Q: What is the target, and where does the binder sit?

A: It is a response regulator from Achromobacter, or possibly one domain of it. The binder, a nanobody, sits against a helix and the neighbouring loops, where hydrophobic side chains lie among acidic ones. All structures and outcomes here are computed predictions, untested by experiment.

Q: The target sequence is: MTDQPLTQCKPTAVLVVEDDETARWLIAELLDQAGYLVSQAGNADEALRCLRDHADIRAIITDIEMPGTMNGFEMALQVKAERPHLVFMITSGRRCHGAHQLPIGMVFGLKPWAPDDMLAILGSLLLGSPAQS

The starting nanobody is: QVQLVESGGGLVQAGGSLRLSCAASGIVSSLLFMGWYRQAPGKERELVAGINISGGSTYYADSVKGRFTISRDNAKNTVYLQMNSLKPEDTAVYYCAAHTSRDLSYKYWGQGTQVTVSS

Computed backbone of the complex, before any changes:
């Protein structure tokens, strides 16, 4: 029996930022079943705290339209400036801008979206932006 | 595109039981979640129990664990909330809610049904 490589594939850590607790739970379950290690946040403040507490988070899925003083896009830009290796899927119910230039590793996802589409987009983002420590 | 109709609310003595029903109609083939929220006077609406349609996994708020059970009738696109050992603090309007796989960010709501638990 040939030994597997000793380097262990650690589950990729992802953060779901969603103010609706049921939607947040469903997205987290989808990602968990796909093999991700999932953290959850209900608003931008919780998300920022979670990111400080978990340096290994590689991806953030956030709704652009969150109540409060900072929307999901503003939060994503701020976090990306501090941790350039993070990838972001920012979801919206509206087409935000047809010709906007986003930083590498950041995409808009137009709602409504199916779970399989979300997983495919996330997978693409992670492959296109290699992990850093 | 999904309509939710609740039934089963009413007045019950503390320690008693009620069974709520929620029937879904319309475009139900894409249902992913059905569940129950409640709202007491002066409080925010809170998630009480839910079921993920595709995998069958369930959620319960800590305040109801062991007393409430959510179940689903696959043939009728209906979920039930069996509420046992009811307490006065369970008094609320109970709302059925659903998500479809077409848009996880959008929640469908029923009209609500009153549950009142007297001492």
């Amino acid at each position: 029996m040939t030994d597997q490589p000793l380097t262990q594939c650690k589950p990729t850590a992802v953060l779901v930022v969603e103010d609706d607790e049921t939607a947040r739970w469903l997205i987290a379950e989808l990602l968990d079943q796909a093999g991700y290690l999932v953290s959850q946040a209900g608003n931008a403040d919780e998300a920022l705290r979670c990111l400080r507490d978990h340096a290994d988070i590689r991806a953030i899925i956030t709704d652009i339209e969150m109540p409060g003083t900072m929307n999901g896009f503003e939060m994503a830009l701020q976090v990306k400036a501090e941790r350039p290796h993070l990838v972001f899927m920012i979801t919206s119910g509206r087409r935000c801008h047809g010709a906007h230039q986003l930083p590498i590793g950041m995409v808009f996802g137009l709602k409504p979206w199916a779970p399989d589409d979300m997983l495919a987009i996330l997978g693409s983002l992670l492959l296109g932006s290699p992990a850093q420590s | 595109q999904v309509q939710l109709v609740e039934s089963g609310g009413g007045l019950v003595q503390a320690g008693g039981s009620l069974r709520l029903s929620c029937a879904a109609s319309g475009i139900v083939s894409s249902l992913l979640f059905m569940g129950w929220y409640r709202q007491a006077p002066g409080k925010e609406r809170e998630l009480v129990a839910g079921i993920n349609i595709s995998g069958g996994s369930t959620y319960y708020a800590d305040s109801v664990k062991g007393r409430f059970t959510i179940s689903r009738d696959n043939a009728k696109n209906t979920v039930y909330l069996q509420m046992n050992s009811l307490k006065p603090e369970d008094t609320a309007v109970y709302y059925c809610a659903a998500h479809t796989s077409r848009d996880l960010s959008y929640k469908y709501w029923g009209q609500g049904t009153q549950v009142t638990v007297s001492s």

How do they meet?

A: Numbering runs sequentially along each chain, without an antibody scheme. The nanobody's CDR1 and CDR2 loops cover target Trp25 and Leu26, its framework meets Glu21 and Thr22, and CDR3 reaches Asp20 and the stretch from Lys111 to Pro115. This design is the initial reference, and any variant that improves on the reference takes its place.

Q: CDR3's Lys107 forms a salt bridge with target Asp20. What does changing lysine 107 to tyrosine do?

A: The variant is predicted to bind worse, with no reliable placement on the target. Losing the charge pair is a likely cause.

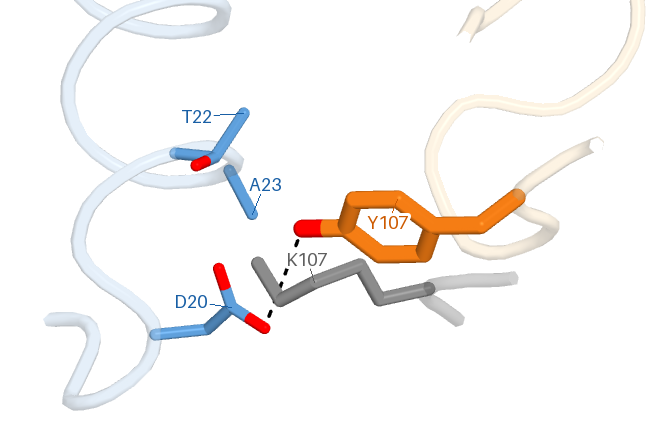
Lysine 107 to tyrosine is shown by target Asp20, Thr22 and Ala23, with the old side chain gray, the new orange and the target residues blue. Only one of the repeated predictions is pictured each time, with dashes for its possible hydrogen bonds; some don't hold up in repeat predictions, and the text doesn't count them.

Q: Also in CDR3, Asp103 rests against target Pro112. What about aspartate 103 to tryptophan?

A: It comes out behind in the prediction, and its pose is uncertain. The large indole may not fit here.

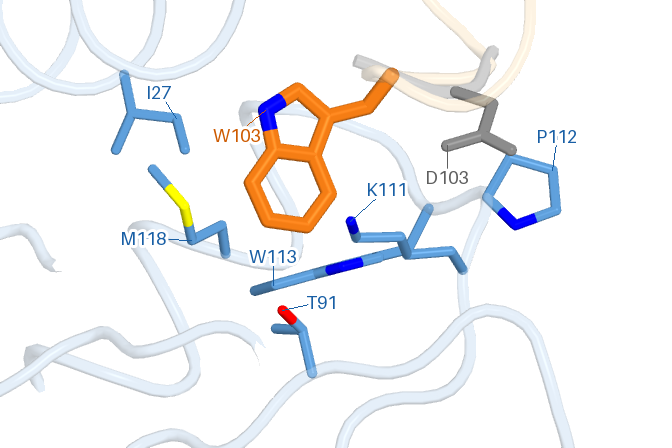
Aspartate 103 to tryptophan is shown with target Lys111, Pro112 and Trp113.

Q: Suppose aspartate 103 to phenylalanine, beside that proline, comes with leucine 32 to alanine, where CDR1 touches target Leu26?

A: The pair is predicted to be harmful. No dependable pose emerges, and either lost leucine packing or the new ring could be responsible.

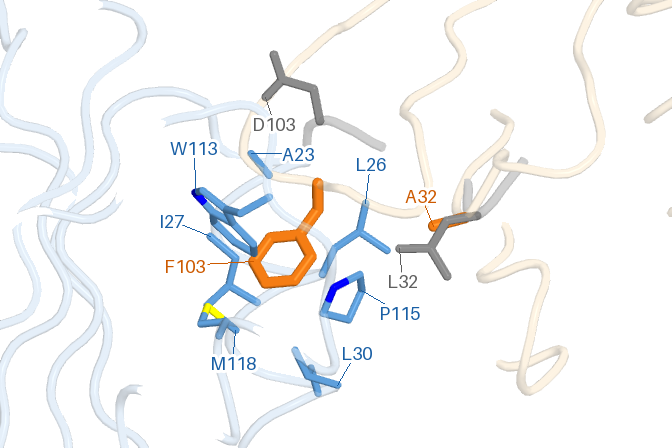
Aspartate 103 to phenylalanine and leucine 32 to alanine are overlaid on the reference pose near target Leu26, Trp113 and Pro115.

Q: And aspartate 103 to glutamine with serine 105 to tryptophan? These CDR3 residues touch target Pro112 and Lys111, respectively.

A: This variant is predicted to bind worse, and its contacts are uncertain. Every variant lacking Asp103 falls behind, suggesting that aspartate suits the loop, though Trp105 may contribute here.

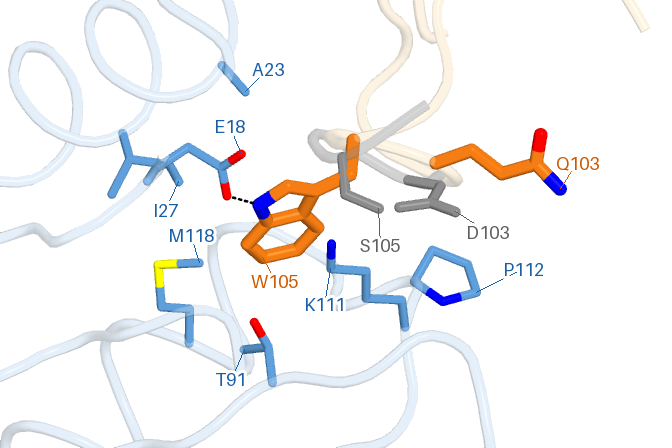
Aspartate 103 to glutamine and serine 105 to tryptophan appear with target Glu18, Lys111 and Pro112.

Q: CDR2's Thr58 only grazes target Trp25. How does threonine 58 to aspartate fare?

A: It is predicted to be harmless but no help, so threonine stays. The position may be peripheral, although the pose is too doubtful to tell.

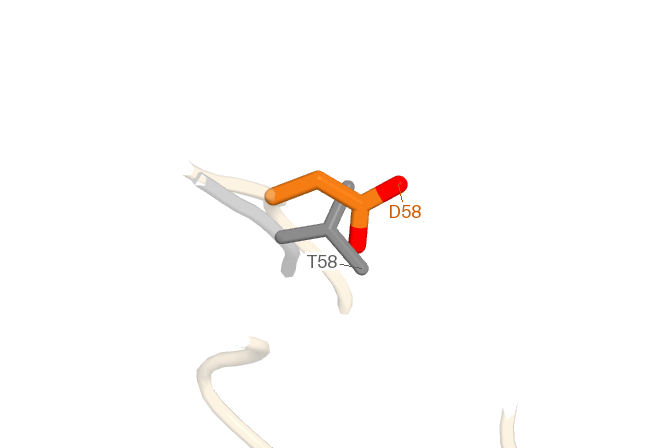
Threonine 58 to aspartate is shown with no target residue near enough to draw.

Q: What about leucine 32 to tyrosine, against target Leu26, plus arginine 102 to serine, where CDR3 brushes target Pro112 and Trp113?

A: Together they come out ahead in the prediction and enter the reference. Tyr32 keeps target Leu26 and reaches Pro115, Ser102 remains marginal, and binder Leu104 gains a backbone-to-backbone hydrogen bond with target Trp113. The ring may bridge the site while serine lets CDR3 settle, but neither can be credited alone.

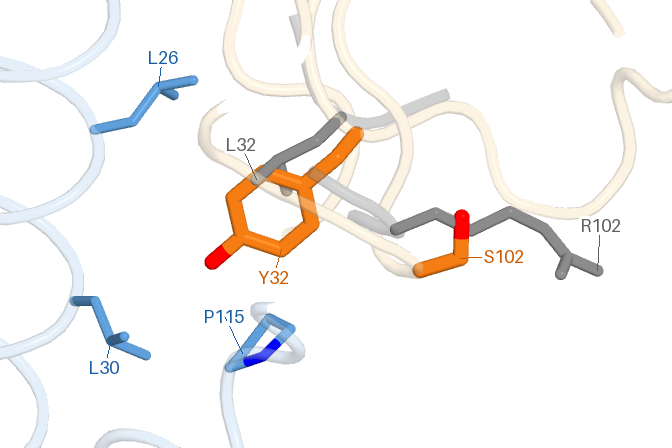
Leucine 32 to tyrosine and arginine 102 to serine appear with target Leu26, Leu30 and Pro115.

Q: CDR1's Phe33 lies against target Thr22, Trp25 and Leu26. What follows from phenylalanine 33 to valine?

A: The variant is predicted to bind far worse and has no convincing pose. Valine is probably too short to cover that helix face.

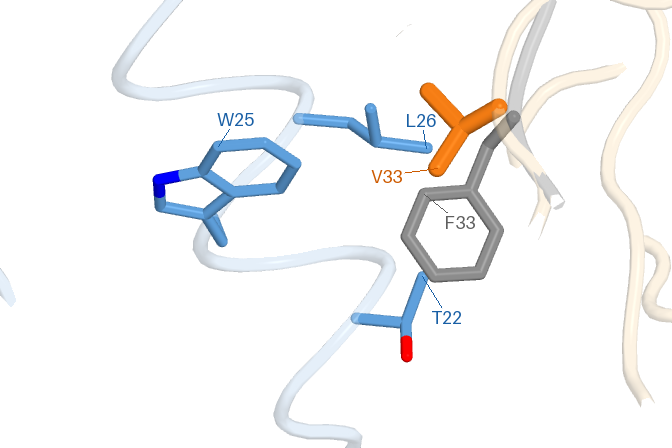
Phenylalanine 33 to valine is overlaid on the reference pose by target Thr22, Trp25 and Leu26.

Q: And serine 101 to methionine, where CDR3 meets target Pro115?

A: That is predicted to be very harmful. The placement becomes unreliable, perhaps because a long side chain crowds the proline.

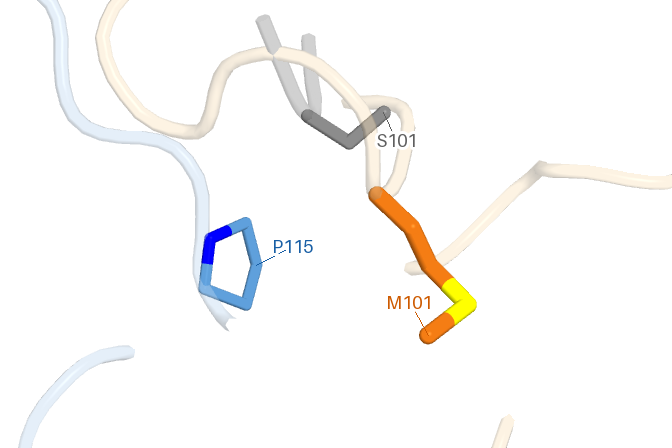
Serine 101 to methionine is shown beside target Pro115.

Q: Neither Val28 in CDR1 nor Ser54 in CDR2 steadily touches the target. What of valine 28 to isoleucine with serine 54 to asparagine?

A: The prediction is about level, and neither is kept. Asn54 hydrogen bonds to target Gln33, but such a bond may merely replace one with water.

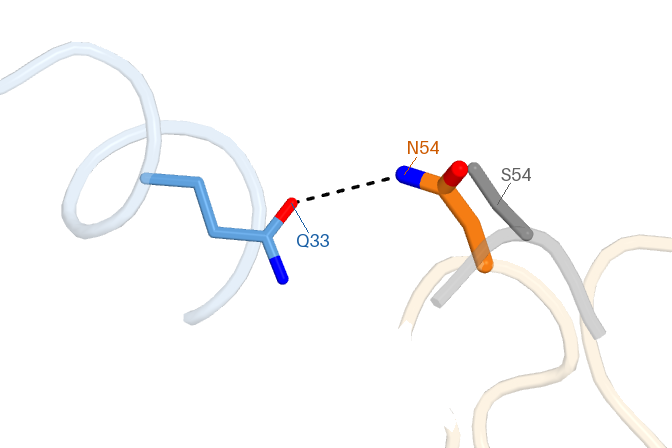
Serine 54 to asparagine is shown beside target Gln33.

Q: Binder Leu104 has that backbone bond to target Trp113 and leans on Pro115. What about leucine 104 to phenylalanine?

A: It comes out far behind in the prediction, without a trustworthy pose. The larger, rigid ring may push the paired backbones apart.

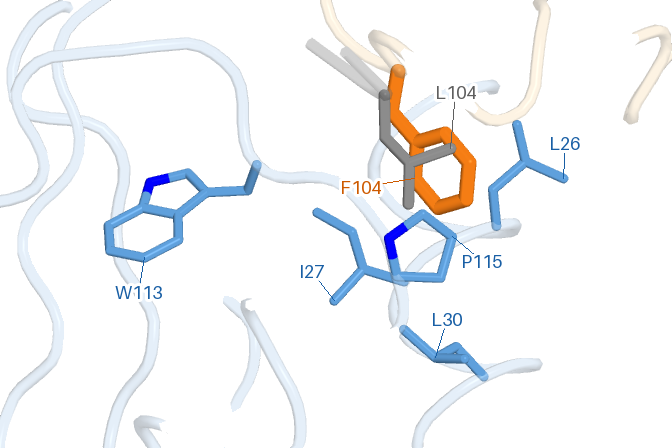
Leucine 104 to phenylalanine appears among target Leu26, Ile27, Trp113 and Pro115.

Q: CDR2's Gly55 has no lasting target contact. How does glycine 55 to threonine do?

A: It is predicted to bind better and becomes the reference. Thr55 hydrogen bonds to target Glu29 and lies against Gln33. Its hydroxyl plausibly suits the carboxylate, which glycine has no side chain to reach.

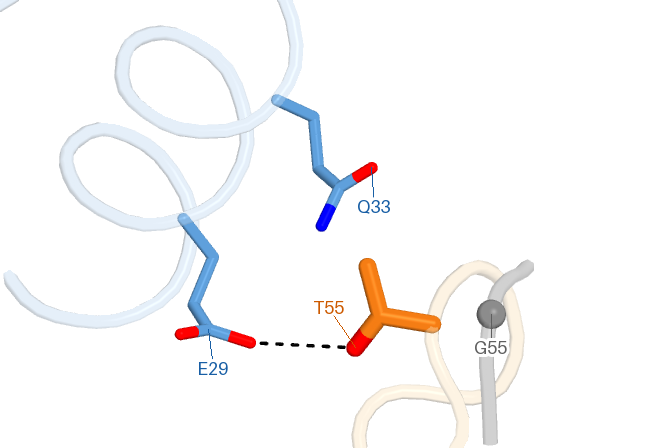
Glycine 55 to threonine is shown with target Glu29 and Gln33.

Q: Nearby, binder Asn52 sits on target Trp25 and Leu26. What does asparagine 52 to leucine do?

A: The replacement is predicted to be very harmful, leaving the pose unresolved. Despite its hydrophobic neighbours, the position is also near target Glu29, so it may need a hydrogen bond donor.

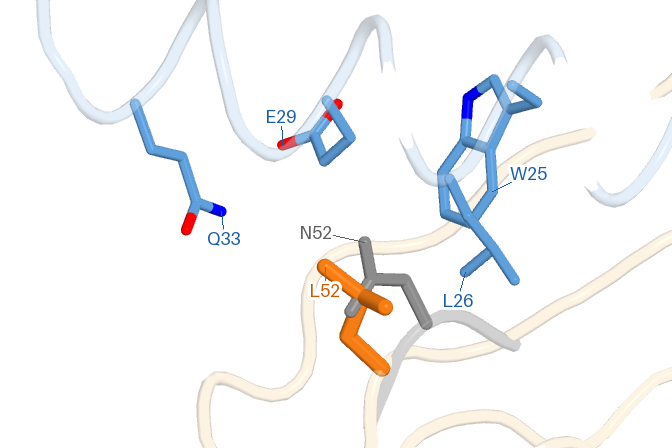
Asparagine 52 to leucine appears with target Trp25, Leu26 and Glu29.

Q: What about phenylalanine 33 to arginine, on the target's helix face, with lysine 107 to threonine, at the salt bridge to target Asp20?

A: This variant is predicted to bind far worse and cannot be placed reliably. Lost aromatic packing and lost charge pairing could both matter.

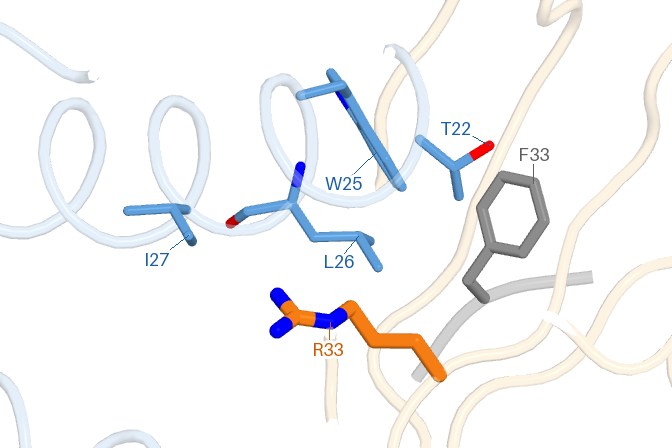
Phenylalanine 33 to arginine is shown by target Thr22, Trp25 and Leu26.

Q: Binder Ser105 touches target Lys111. And serine 105 to tyrosine?

A: It is predicted to be helpful and is carried forward. Tyr105 keeps target Lys111 and adds Glu18, Ala23, Ile27, Thr91, Trp113 and Met118. It seems to fill a hydrophobic pocket whose polar residues suit a hydroxyl. The earlier tryptophan may be too large, though its accompanying replacement clouds the comparison.

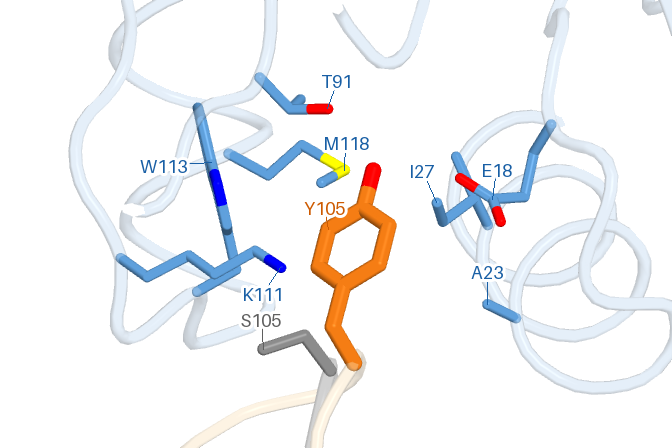
Serine 105 to tyrosine appears among target Glu18, Ile27, Thr91, Lys111, Trp113 and Met118.

Q: CDR2's Tyr59 rests on target Trp25, while CDR3's Tyr106 has no stable contact. What of tyrosine 59 to isoleucine with tyrosine 106 to glutamate?

A: The pair comes out ahead in the prediction and joins the reference. Ile59 still meets target Trp25, and Glu106 makes no steady contact. Binder Leu47 loses its backbone hydrogen bond to target Glu21, and Tyr105 loses target Ala23. These contacts do not explain the gain.

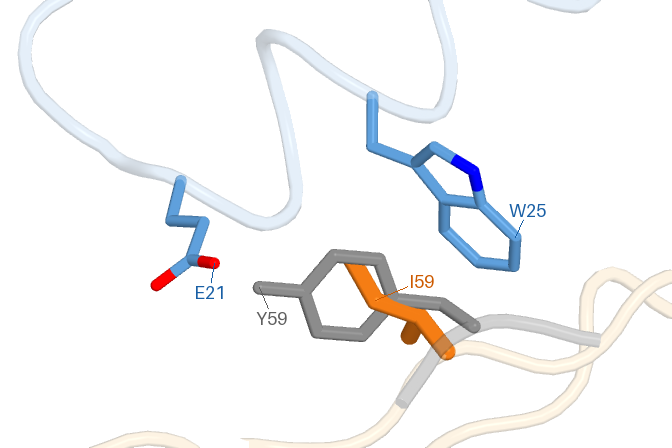
Tyrosine 59 to isoleucine is shown with target Glu21 and Trp25.

Q: Binder Ser54 still lacks a steady contact. What does serine 54 to asparagine do alone?

A: Predicted binding is essentially unchanged, so serine stays. Asn54 finds no lasting partner, suggesting its earlier bond is marginal. Elsewhere, binder Asp103 gains packing against target Trp113, and Tyr105 trades target Lys111 and Met118 for Ala23.

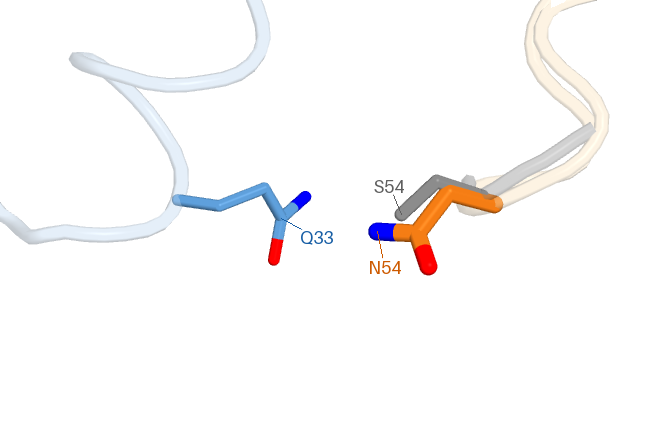
Serine 54 to asparagine appears near target Gln33.

Q: And histidine 99 to isoleucine, where CDR3 presses on target Thr22 and Leu26?

A: It is predicted to be harmless, with no gain, and is not kept. Ile99 only skims those residues. Binder Asp103 and Tyr105 shift contacts as in the previous variant, and Tyr105 also hydrogen bonds to target Glu18, so gains may offset losses.

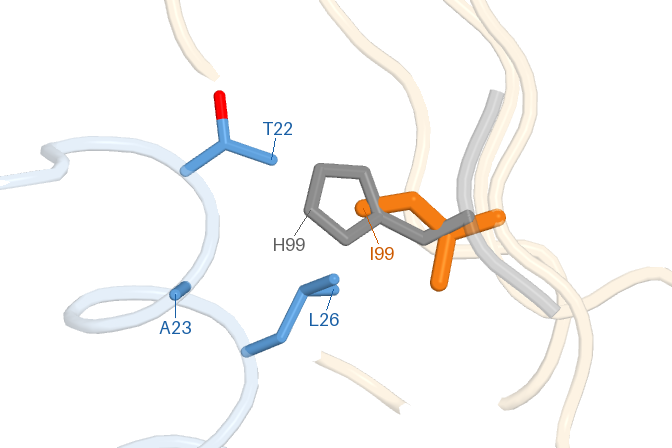
Histidine 99 to isoleucine is shown by target Thr22, Ala23 and Leu26.

Q: In the reference, Tyr105 occupies its pocket and hydrogen bonds to target Thr91. What about tyrosine 105 to isoleucine?

A: It is predicted to bind worse. Ile105 retains only target Lys111 and Trp113, probably lacking the reach to fill the pocket. Binder His99 loses target Thr22, Ser101 loses target Pro115, and Asp103 loses its bond to the target's Trp113 backbone. New contacts from binder Tyr37 to target Asp20 and binder Lys107 to target Thr22 apparently do not compensate.

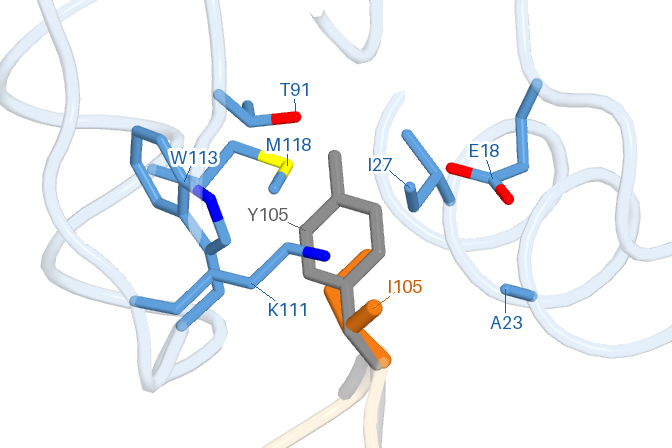
Tyrosine 105 to isoleucine appears among target Ile27, Thr91, Lys111 and Trp113.

Q: Which design is best overall?

A: The one combining Tyr32, Thr55, Ile59, Ser102, Tyr105 and Glu106. It is predicted to bind far better than the start, with a confidently modelled interface.

Its sequence is: QVQLVESGGGLVQAGGSLRLSCAASGIVSSLYFMGWYRQAPGKERELVAGINISTGSTIYADSVKGRFTISRDNAKNTVYLQMNSLKPEDTAVYYCAAHTSSDLYEKYWGQGTQVTVSS

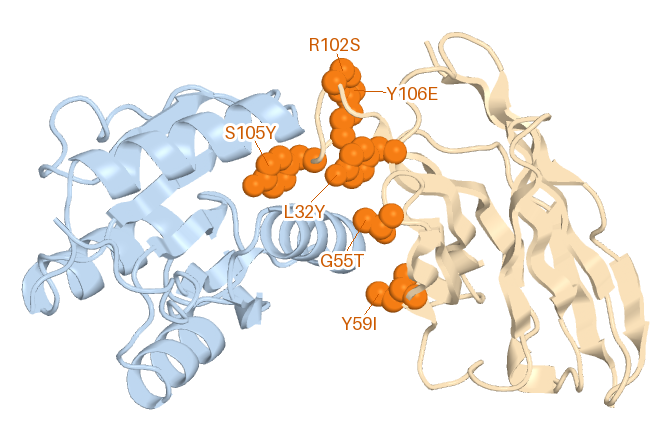
The whole final complex shows the target in pale blue and the binder in pale orange, with side chains that differ from the start as orange spheres.

Q: What does this target want from a binder?

A: The predictions favor aromatic packing: Phe33 on target Thr22, Trp25 and Leu26, and Tyr105 in the pocket by target Ile27, Thr91 and Trp113. Binder Tyr32, spanning target Leu26 and Pro115, and Ile59, on target Trp25, also fit, though each is supported only as part of a pair.

They also favor polar partners for the target's acids, with Lys107 for Asp20 and the donors Asn52, Thr55 and Ser57 for Glu29, while binder Asp103 and Leu104 hold the backbone of target Trp113. They disfavor extra bulk at binder positions 101, 103 and 104, smaller branched side chains at 33 and 105, leucine at 52, and losing the positive charge at 107.